Designing a minibinder for an Acholeplasmataceae cytosolic protein

The binder covered a surface of strands and neighbouring loops on a cytosolic protein from an Acholeplasmataceae bacterium, where acidic side chains lay among nonpolar ones. All structures and binding effects were computational predictions, with no experimental measurement behind them.

Target sequence: MMRFSDYFRNDFETSDNHYLPELRTRYYRCRNEAAMEQVLNVAKAENAKIRDVNDVHNEIFFETPKYSCIATVISPTLTETAVDFKVTTNKLLPMGAGRKIIMRLYEMLNQKLPFKGVGLYK

Starting binder, 90 residues: QLSREELEELLEAVERPQYKEVREVRRERRNIRFEAYLAEKKAKGGKKSKAAEKLIKSLKNLVEELSERPKSIFKRFRRLKRYLRRLLRQ

A model of the two together, with the target as the first chain:
Amino acid sequence: MMRFSDYFRNDFETSDNHYLPELRTRYYRCRNEAAMEQVLNVAKAENAKIRDVNDVHNEIFFETPKYSCIATVISPTLTETAVDFKVTTNKLLPMGAGRKIIMRLYEMLNQKLPFKGVGLYK
Amino acid sequence: QLSREELEELLEAVERPQYKEVREVRRERRNIRFEAYLAEKKAKGGKKSKAAEKLIKSLKNLVEELSERPKSIFKRFRRLKRYLRRLLRQ
């Protein structure tokens, strides 16, 4: 259950230890490059502007009129890749929209990559 | 004489903490980068101040410093990791 205070937050991020299961970091059975490619495809499906792709830090910064997002793609092993999201909205009454945005991004990513699990490196 | 399983466990014992540390550094860098972006966006949409410019510069300098830290973390135990990987390839 989302905390009442989170309904008024504009920023949401994922982590292995997130108290909300739907915001725990998701892992995929793929190489880092495949995950980077599919995150770009998710951003394009969101009709987002790609503001930056950083191959050194494996980050993709994309933005829509409703939110800004940086995806971080880090692989603990050659064939196992974590994708994290940080999302910021700019609303007076956000109603926790960042949570739903992250859930949608992950849902699309799960359809594009072989899902492995959540929160695997607590 | 270590078995293949024992070699893999030893390699993981070295790599797992390094991965976790690198991941946290990258999270911190990302969040500070994001803060700098939001501060710049706010400055463009409103009044520009010397304090805001100084804050943005400080955040960008910190992003740059954090950008190099994963390299030093991965350098730890480099020879041991290379040796273990060599044994696992046999």
């Amino acid at each position: 259950m989302m905390r009442f205070s989170d309904y008024f937050r504009n920023d949401f991020e994922t982590s292995d230890n997130h108290y909300l299961p739907e915001l725990r970091t998701r892992y995929y059975r793929c190489r880092n490059e495949a995950a980077m490619e599919q995150v770009l495809n998710v951003a394009k499906a969101e009709n987002a502007k790609i503001r930056d792709v950083n191959d050194v830090h494996n980050e993709i910064f994309f933005e829509t009129p409703k939110y800004s997002c940086i995806a971080t793609v880090i692989s603990p092993t050659l064939t196992e890749t974590a994708v994290d999201f940080k999302v910021t909205t700019n609303k007076l009454l956000p109603m926790g929209a960042g949570r739903k945005i992250i859930m949608r991004l992950y849902e699309m990513l799960n359809q594009k990559l072989p899902f492995k699990g959540v929160g695997l490196y607590k | 004489q270590l078995s293949r399983e024992e070699l893999e466990e030893l390699l993981e014992a070295v790599e797992r903490p390094q991965y976790k540390e690198v991941r946290e550094v990258r999270r911190e860098r990302r969040n500070i980068r994001f803060e700098a972006y939001l501060a710049e966006k706010k400055a463009k949409g409103g009044k520009k101040s010397k304090a805001a410019e100084k804050l943005i510069k400080s955040l960008k300098n910190l992003v740059e410093e954090l950008s190099e830290r994963p390299k030093s973390i991965f350098k730890r135990f480099r020879r041991l990791k290379r040796y273990l990987r060599r044994l696992l390839r046999q």

The binder met this surface with its first helix. Each candidate was made from, and compared with, the best design so far, called the reference. Edits always refer to the binder.

The first candidate combined R27A and R30T. Both arginines had formed salt bridges with target Glu13, and Arg30 also lay against target Ile70 and Lys86. The pair left the binder's predicted hold much looser. No reliable binding mode emerged, perhaps because Glu13 had lost its positive partners.

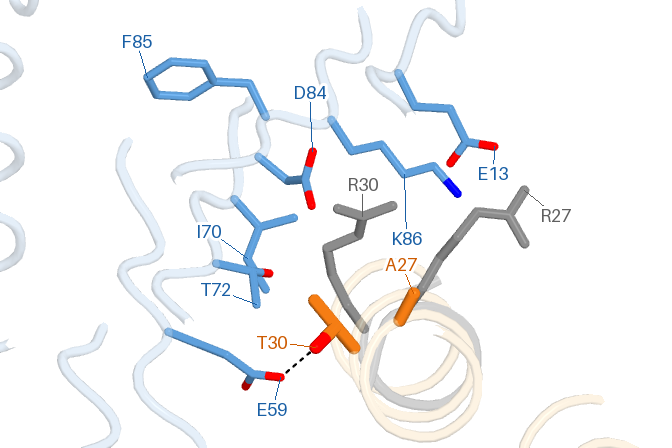
R30T and R27A near target Glu13, Ile70 and Lys86, with old side chains gray, new ones orange and target residues blue. The close-ups each come from a single predicted structure, whose polar contacts are dashed; the text counts only contacts that most of the models share.

R16A shortened an arginine that hydrogen-bonded to the backbone of target Leu120 and rested on target Tyr121. In the prediction, binding held about level. Alanine still touched Tyr121, suggesting that the hydrogen bond was dispensable. The reference stayed unchanged.

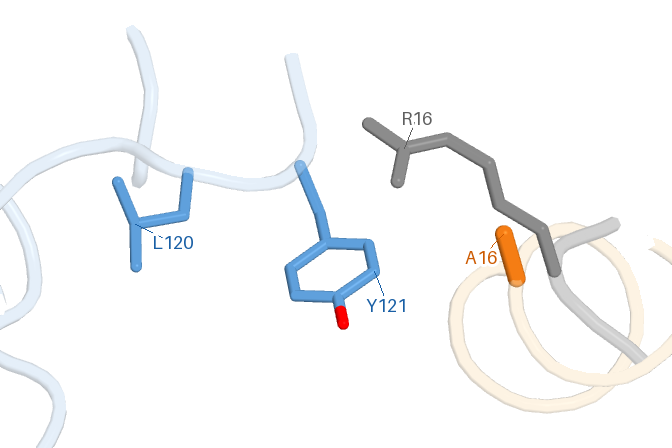
R16A beside target Leu120 and Tyr121.

R86K changed a third-helix arginine with no lasting target contact. The takeaway was that computed binding held steady. Lysine kept the charge and likewise made no consistent contact, so little effect was unsurprising. The edit was not kept.

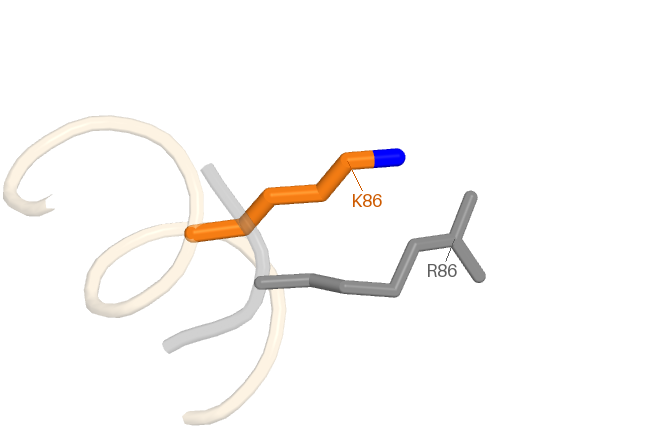
R86K, with no target residue close enough to draw.

R27Y and K41N replaced residues that formed salt bridges with target Glu13 and Glu63, respectively. The bottom line was far poorer predicted binding. The complex could not be modelled with confidence. Lost charge pairing was a plausible cause, though neither edit was tested alone.

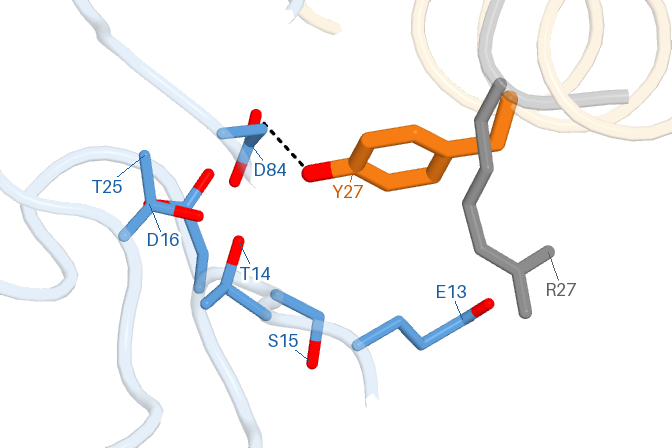
R27Y near target Glu13, Asp16 and Asp84.

R29Q and R30A came together. Arg29 had touched target His57 and paired with target Glu59, while Arg30 reached target Glu13, Ile70 and Lys86. The edits greatly loosened the modelled hold. Gln29 found no steady partner and Ala30 merely touched Glu59, so the loss probably reflected missing charge and reach.

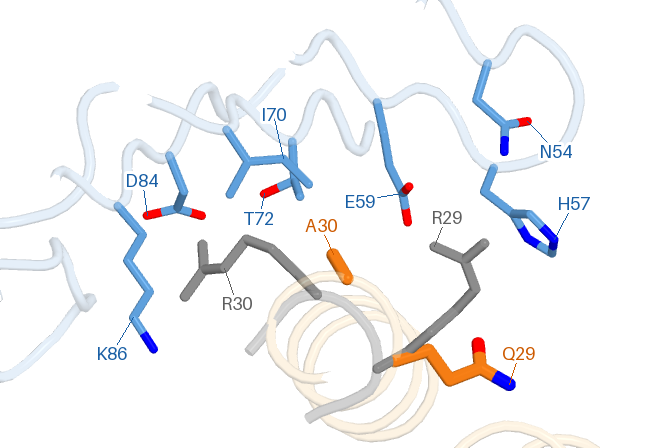
R30A and R29Q near target His57, Glu59, Ile70 and Lys86.

R30Q alone altered that same binder arginine, the partner of target Glu13, Ile70 and Lys86. Its predicted consequence was much worse binding, with no dependable placement on the target. Glutamine is polar but shorter and neutral, suggesting that this position needed arginine's charge, length or both.

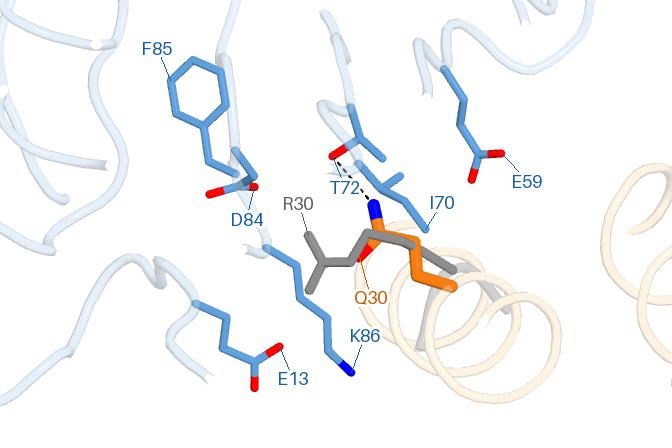
R30Q near target Glu13, Ile70 and Lys86.

R16Y was paired with R33V. Arg16 had contacted target Leu120 and Tyr121, while Arg33 bridged target Asp52 and Glu59 and leaned on target Phe61. Here, predicted binding deteriorated sharply. Tyr16 still met Tyr121, but Val33 touched only target Ile70. Leaving the acidic pair without Arg33 seemed costly, although the tyrosine could also have contributed.

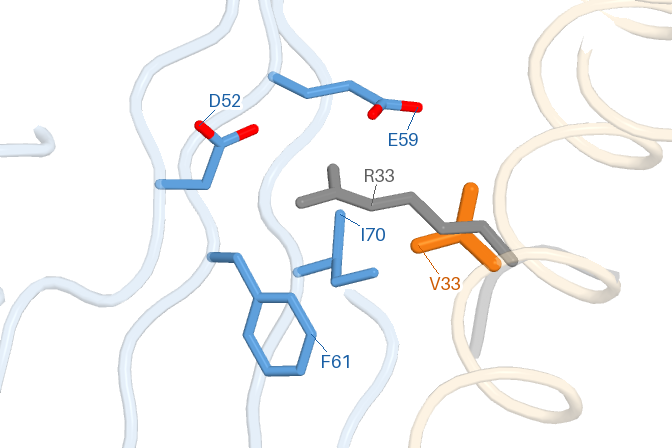
R33V near target Asp52, Glu59, Phe61 and Ile70.

The next candidate carried R23S and Y37F. Arg23 had formed salt bridges with target Asp16 and Asp84, hydrogen bonds with target Thr25 and Tyr27, and a contact with target Ile74. Tyr37 lay against target Phe61 and Glu63, hydrogen-bonding to the latter. The result was far poorer computed binding. Ser23 only grazed Ile74, while Phe37 kept the packing without the hydrogen bond. Either loss of polar contacts could have been responsible.

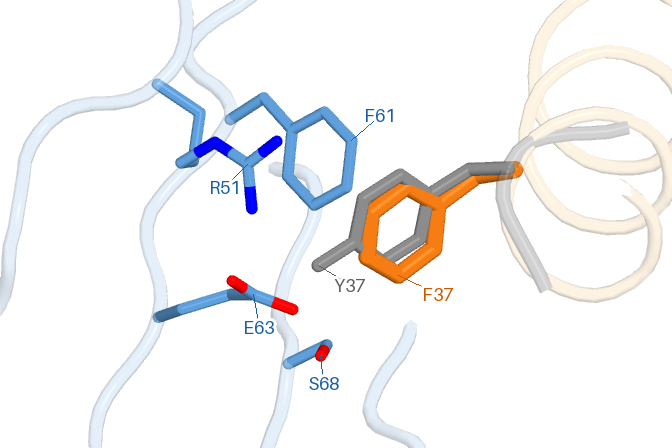
Y37F near target Arg51, Phe61 and Glu63.

R27H and Y37L replaced the arginine paired with target Glu13 and the tyrosine touching target Phe61 and Glu63. They left the predicted hold looser. His27 hydrogen-bonded to target Asp84 instead, and Leu37 retained only Phe61. The new bond apparently could not make up for the lost glutamate contacts.

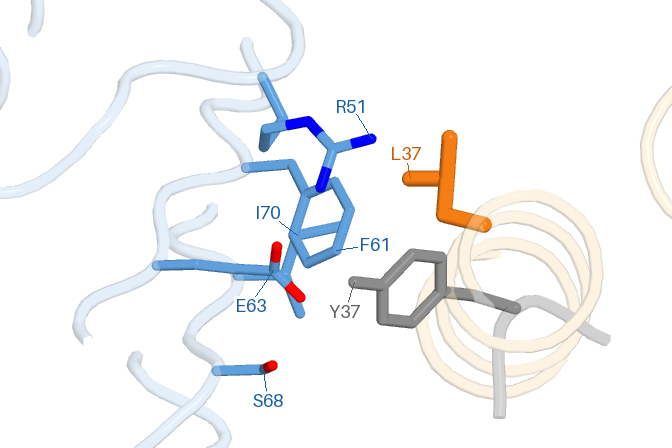
Y37L near target Phe61, Glu63 and Ile70.

K41R exchanged the lysine paired with target Glu63 for another positive residue. In the model, binding worsened greatly. Arginine kept the salt bridge and touched target Phe61, but also approached target Arg51. Repulsion between like charges may have outweighed the added packing.

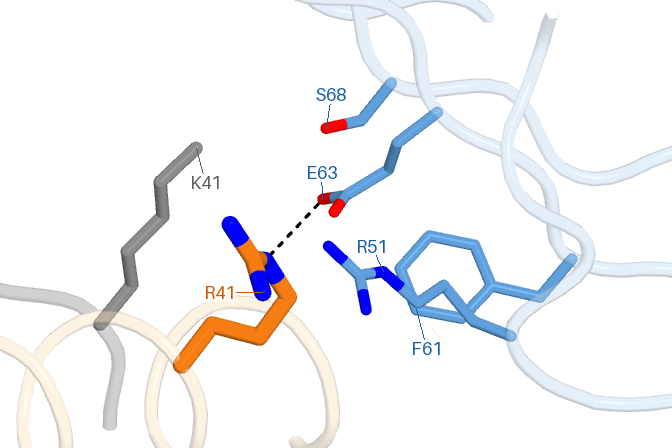
R41 replacing lysine in the edit K41R, near target Arg51, Phe61 and Glu63.

R16F accompanied N31R. Arg16 had met target Leu120 and Tyr121, and Asn31 had hydrogen-bonded to target Glu13 and Lys86. The takeaway was a steep deterioration in predicted binding. Phe16 rested on Tyr121, and Arg31 formed a salt bridge with Glu13 and touched Lys86. Farther along, binder Tyr37 and Lys41 lost contacts with target Glu63, hinting at a shifted helix that could not be pinned on either edit.

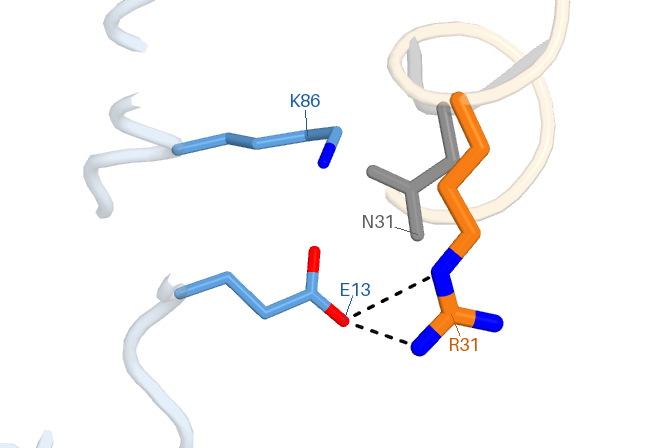
N31R beside target Glu13 and Lys86.

K20D reversed the charge of a lysine that hydrogen-bonded to the backbone of target Lys122. The bottom line was much poorer predicted binding, without a trustworthy arrangement of the complex. Aspartate is short and cannot donate that bond, which may explain the loss.

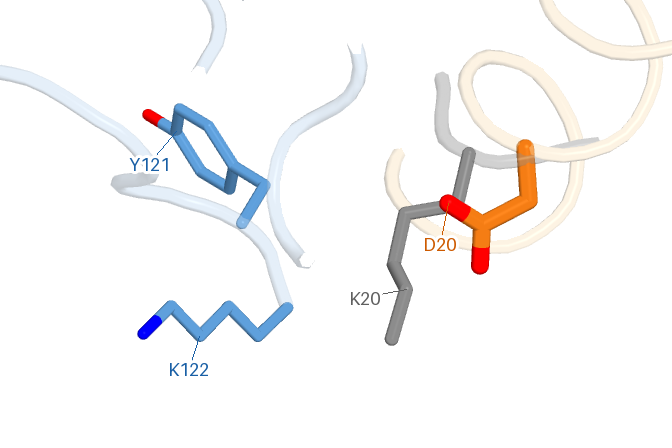
K20D beside target Tyr121 and Lys122.

Y19T removed a ring that sat against target Ile74, Ser75, Pro76 and Tyr121, with its hydroxyl bonded to target Tyr27. It left the expected hold far looser, and no convincing complex was obtained. Threonine was probably too small to fill the space or reach Tyr27.

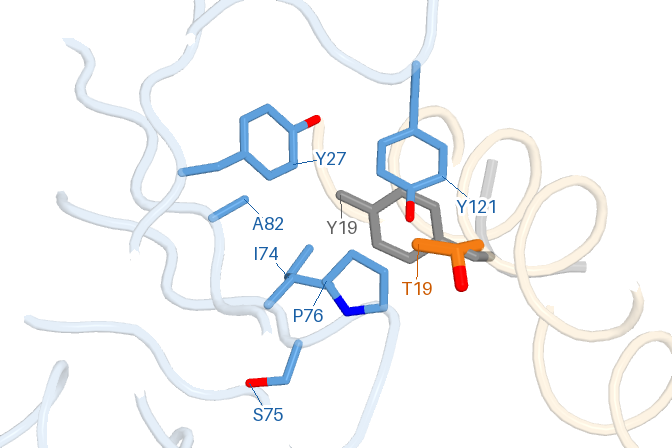
Y19T among target Tyr27, Ile74, Pro76 and Tyr121.

R16I was combined with F34M. Arg16 had contacted target Leu120 and Tyr121, and Phe34 covered target Ser68, Ile70, Lys86 and Thr88. With these edits, predicted binding improved, and the candidate became the reference. Ile16 rested on Tyr121, while Met34 gave up Lys86, kept the other contacts and added target Cys69. Isoleucine may have suited the aromatic ring, and flexible methionine the strand surface, but their contributions were not separated.

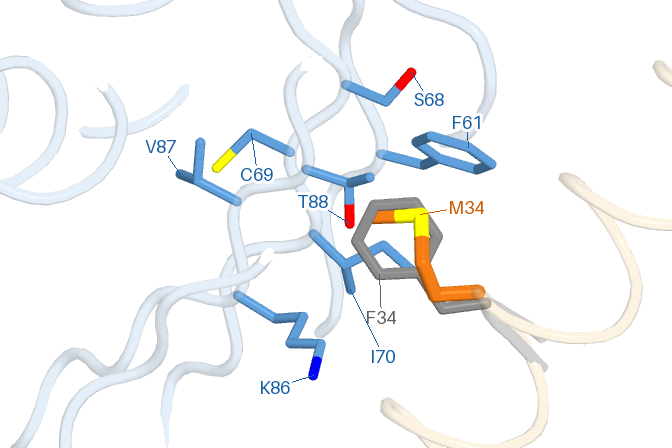
F34M near target Ser68, Cys69, Ile70, Lys86 and Thr88.

N31R was then tried alone on this reference, where Asn31 hydrogen-bonded to target Glu13 and touched target Lys86. Computed binding improved, and the edit was carried forward. Arg31 lay against both residues and formed a salt bridge with Glu13, a likely source of the gain. Binder Met34 also reached Lys86. The earlier loss with N31R may therefore have come from R16F or from the different background.

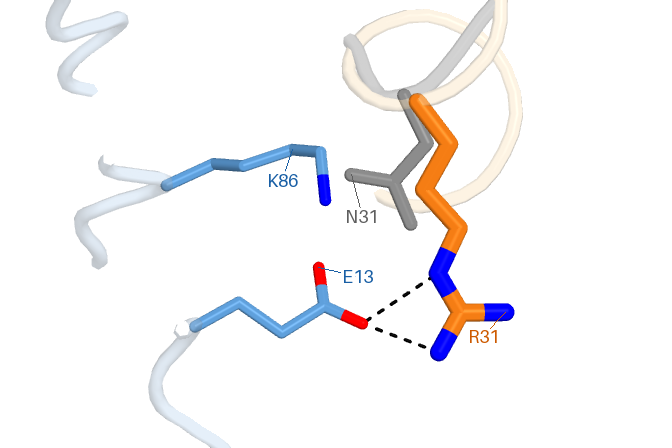
N31R with target Glu13 and Lys86.

Y83K replaced a third-helix tyrosine that had no persistent target contact. The outcome was far poorer predicted binding, so the reference stood. Lysine made no steady contact either, and the small shifts along the first helix did not explain the drop. The tyrosine may have supported the binder's own fold.

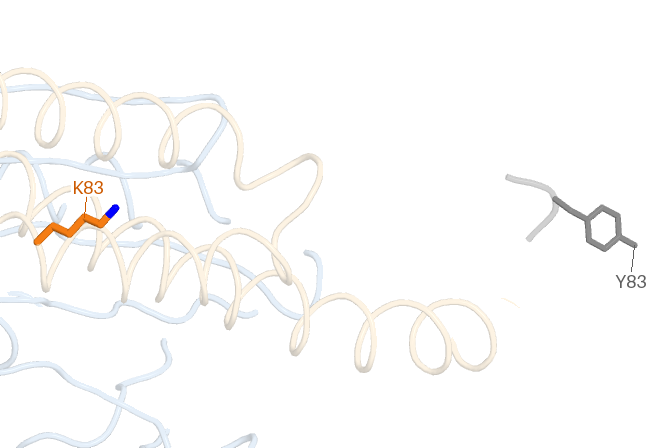
Y83K, with the old binder laid onto the new pose and no target residue close enough to draw.

The best design carried R16I, N31R and F34M. It was predicted to bind far better than the start, through a confidently modelled interface.

Final binder: QLSREELEELLEAVEIPQYKEVREVRRERRRIRMEAYLAEKKAKGGKKSKAAEKLIKSLKNLVEELSERPKSIFKRFRRLKRYLRRLLRQ

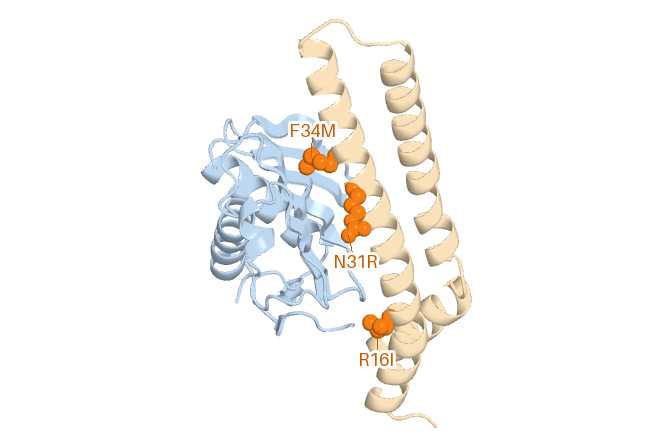
The whole final complex, with the target pale blue, the binder pale orange and side chains that differ from the start as orange spheres.

For this target, the predictions favored a helix presenting long positive side chains to the acidic residues. Binder Arg30 and Arg31 served target Glu13, while binder Lys41 suited target Glu63 better than arginine did. Binder Arg23 paired with target Asp16, and binder Arg29 and Arg33 with the acidic patch around target Glu59. These last arginines, like binder Arg27 and Tyr37, appeared worth keeping, though they were changed only in paired edits.

The predictions also favored binder Tyr19 among target Tyr27, Ile74 and Pro76, and binder Lys20 by the backbone of target Lys122. Binder Ile16 on target Tyr121 and binder Met34 over target Ile70 were favored as a pair. They argued against short or neutral replacements for Arg30, a small residue at binder position 19, an acid at position 20, and an arginine crowding target Arg51. Binder Tyr83 was also best left in place, even though it made no steady contact with the target.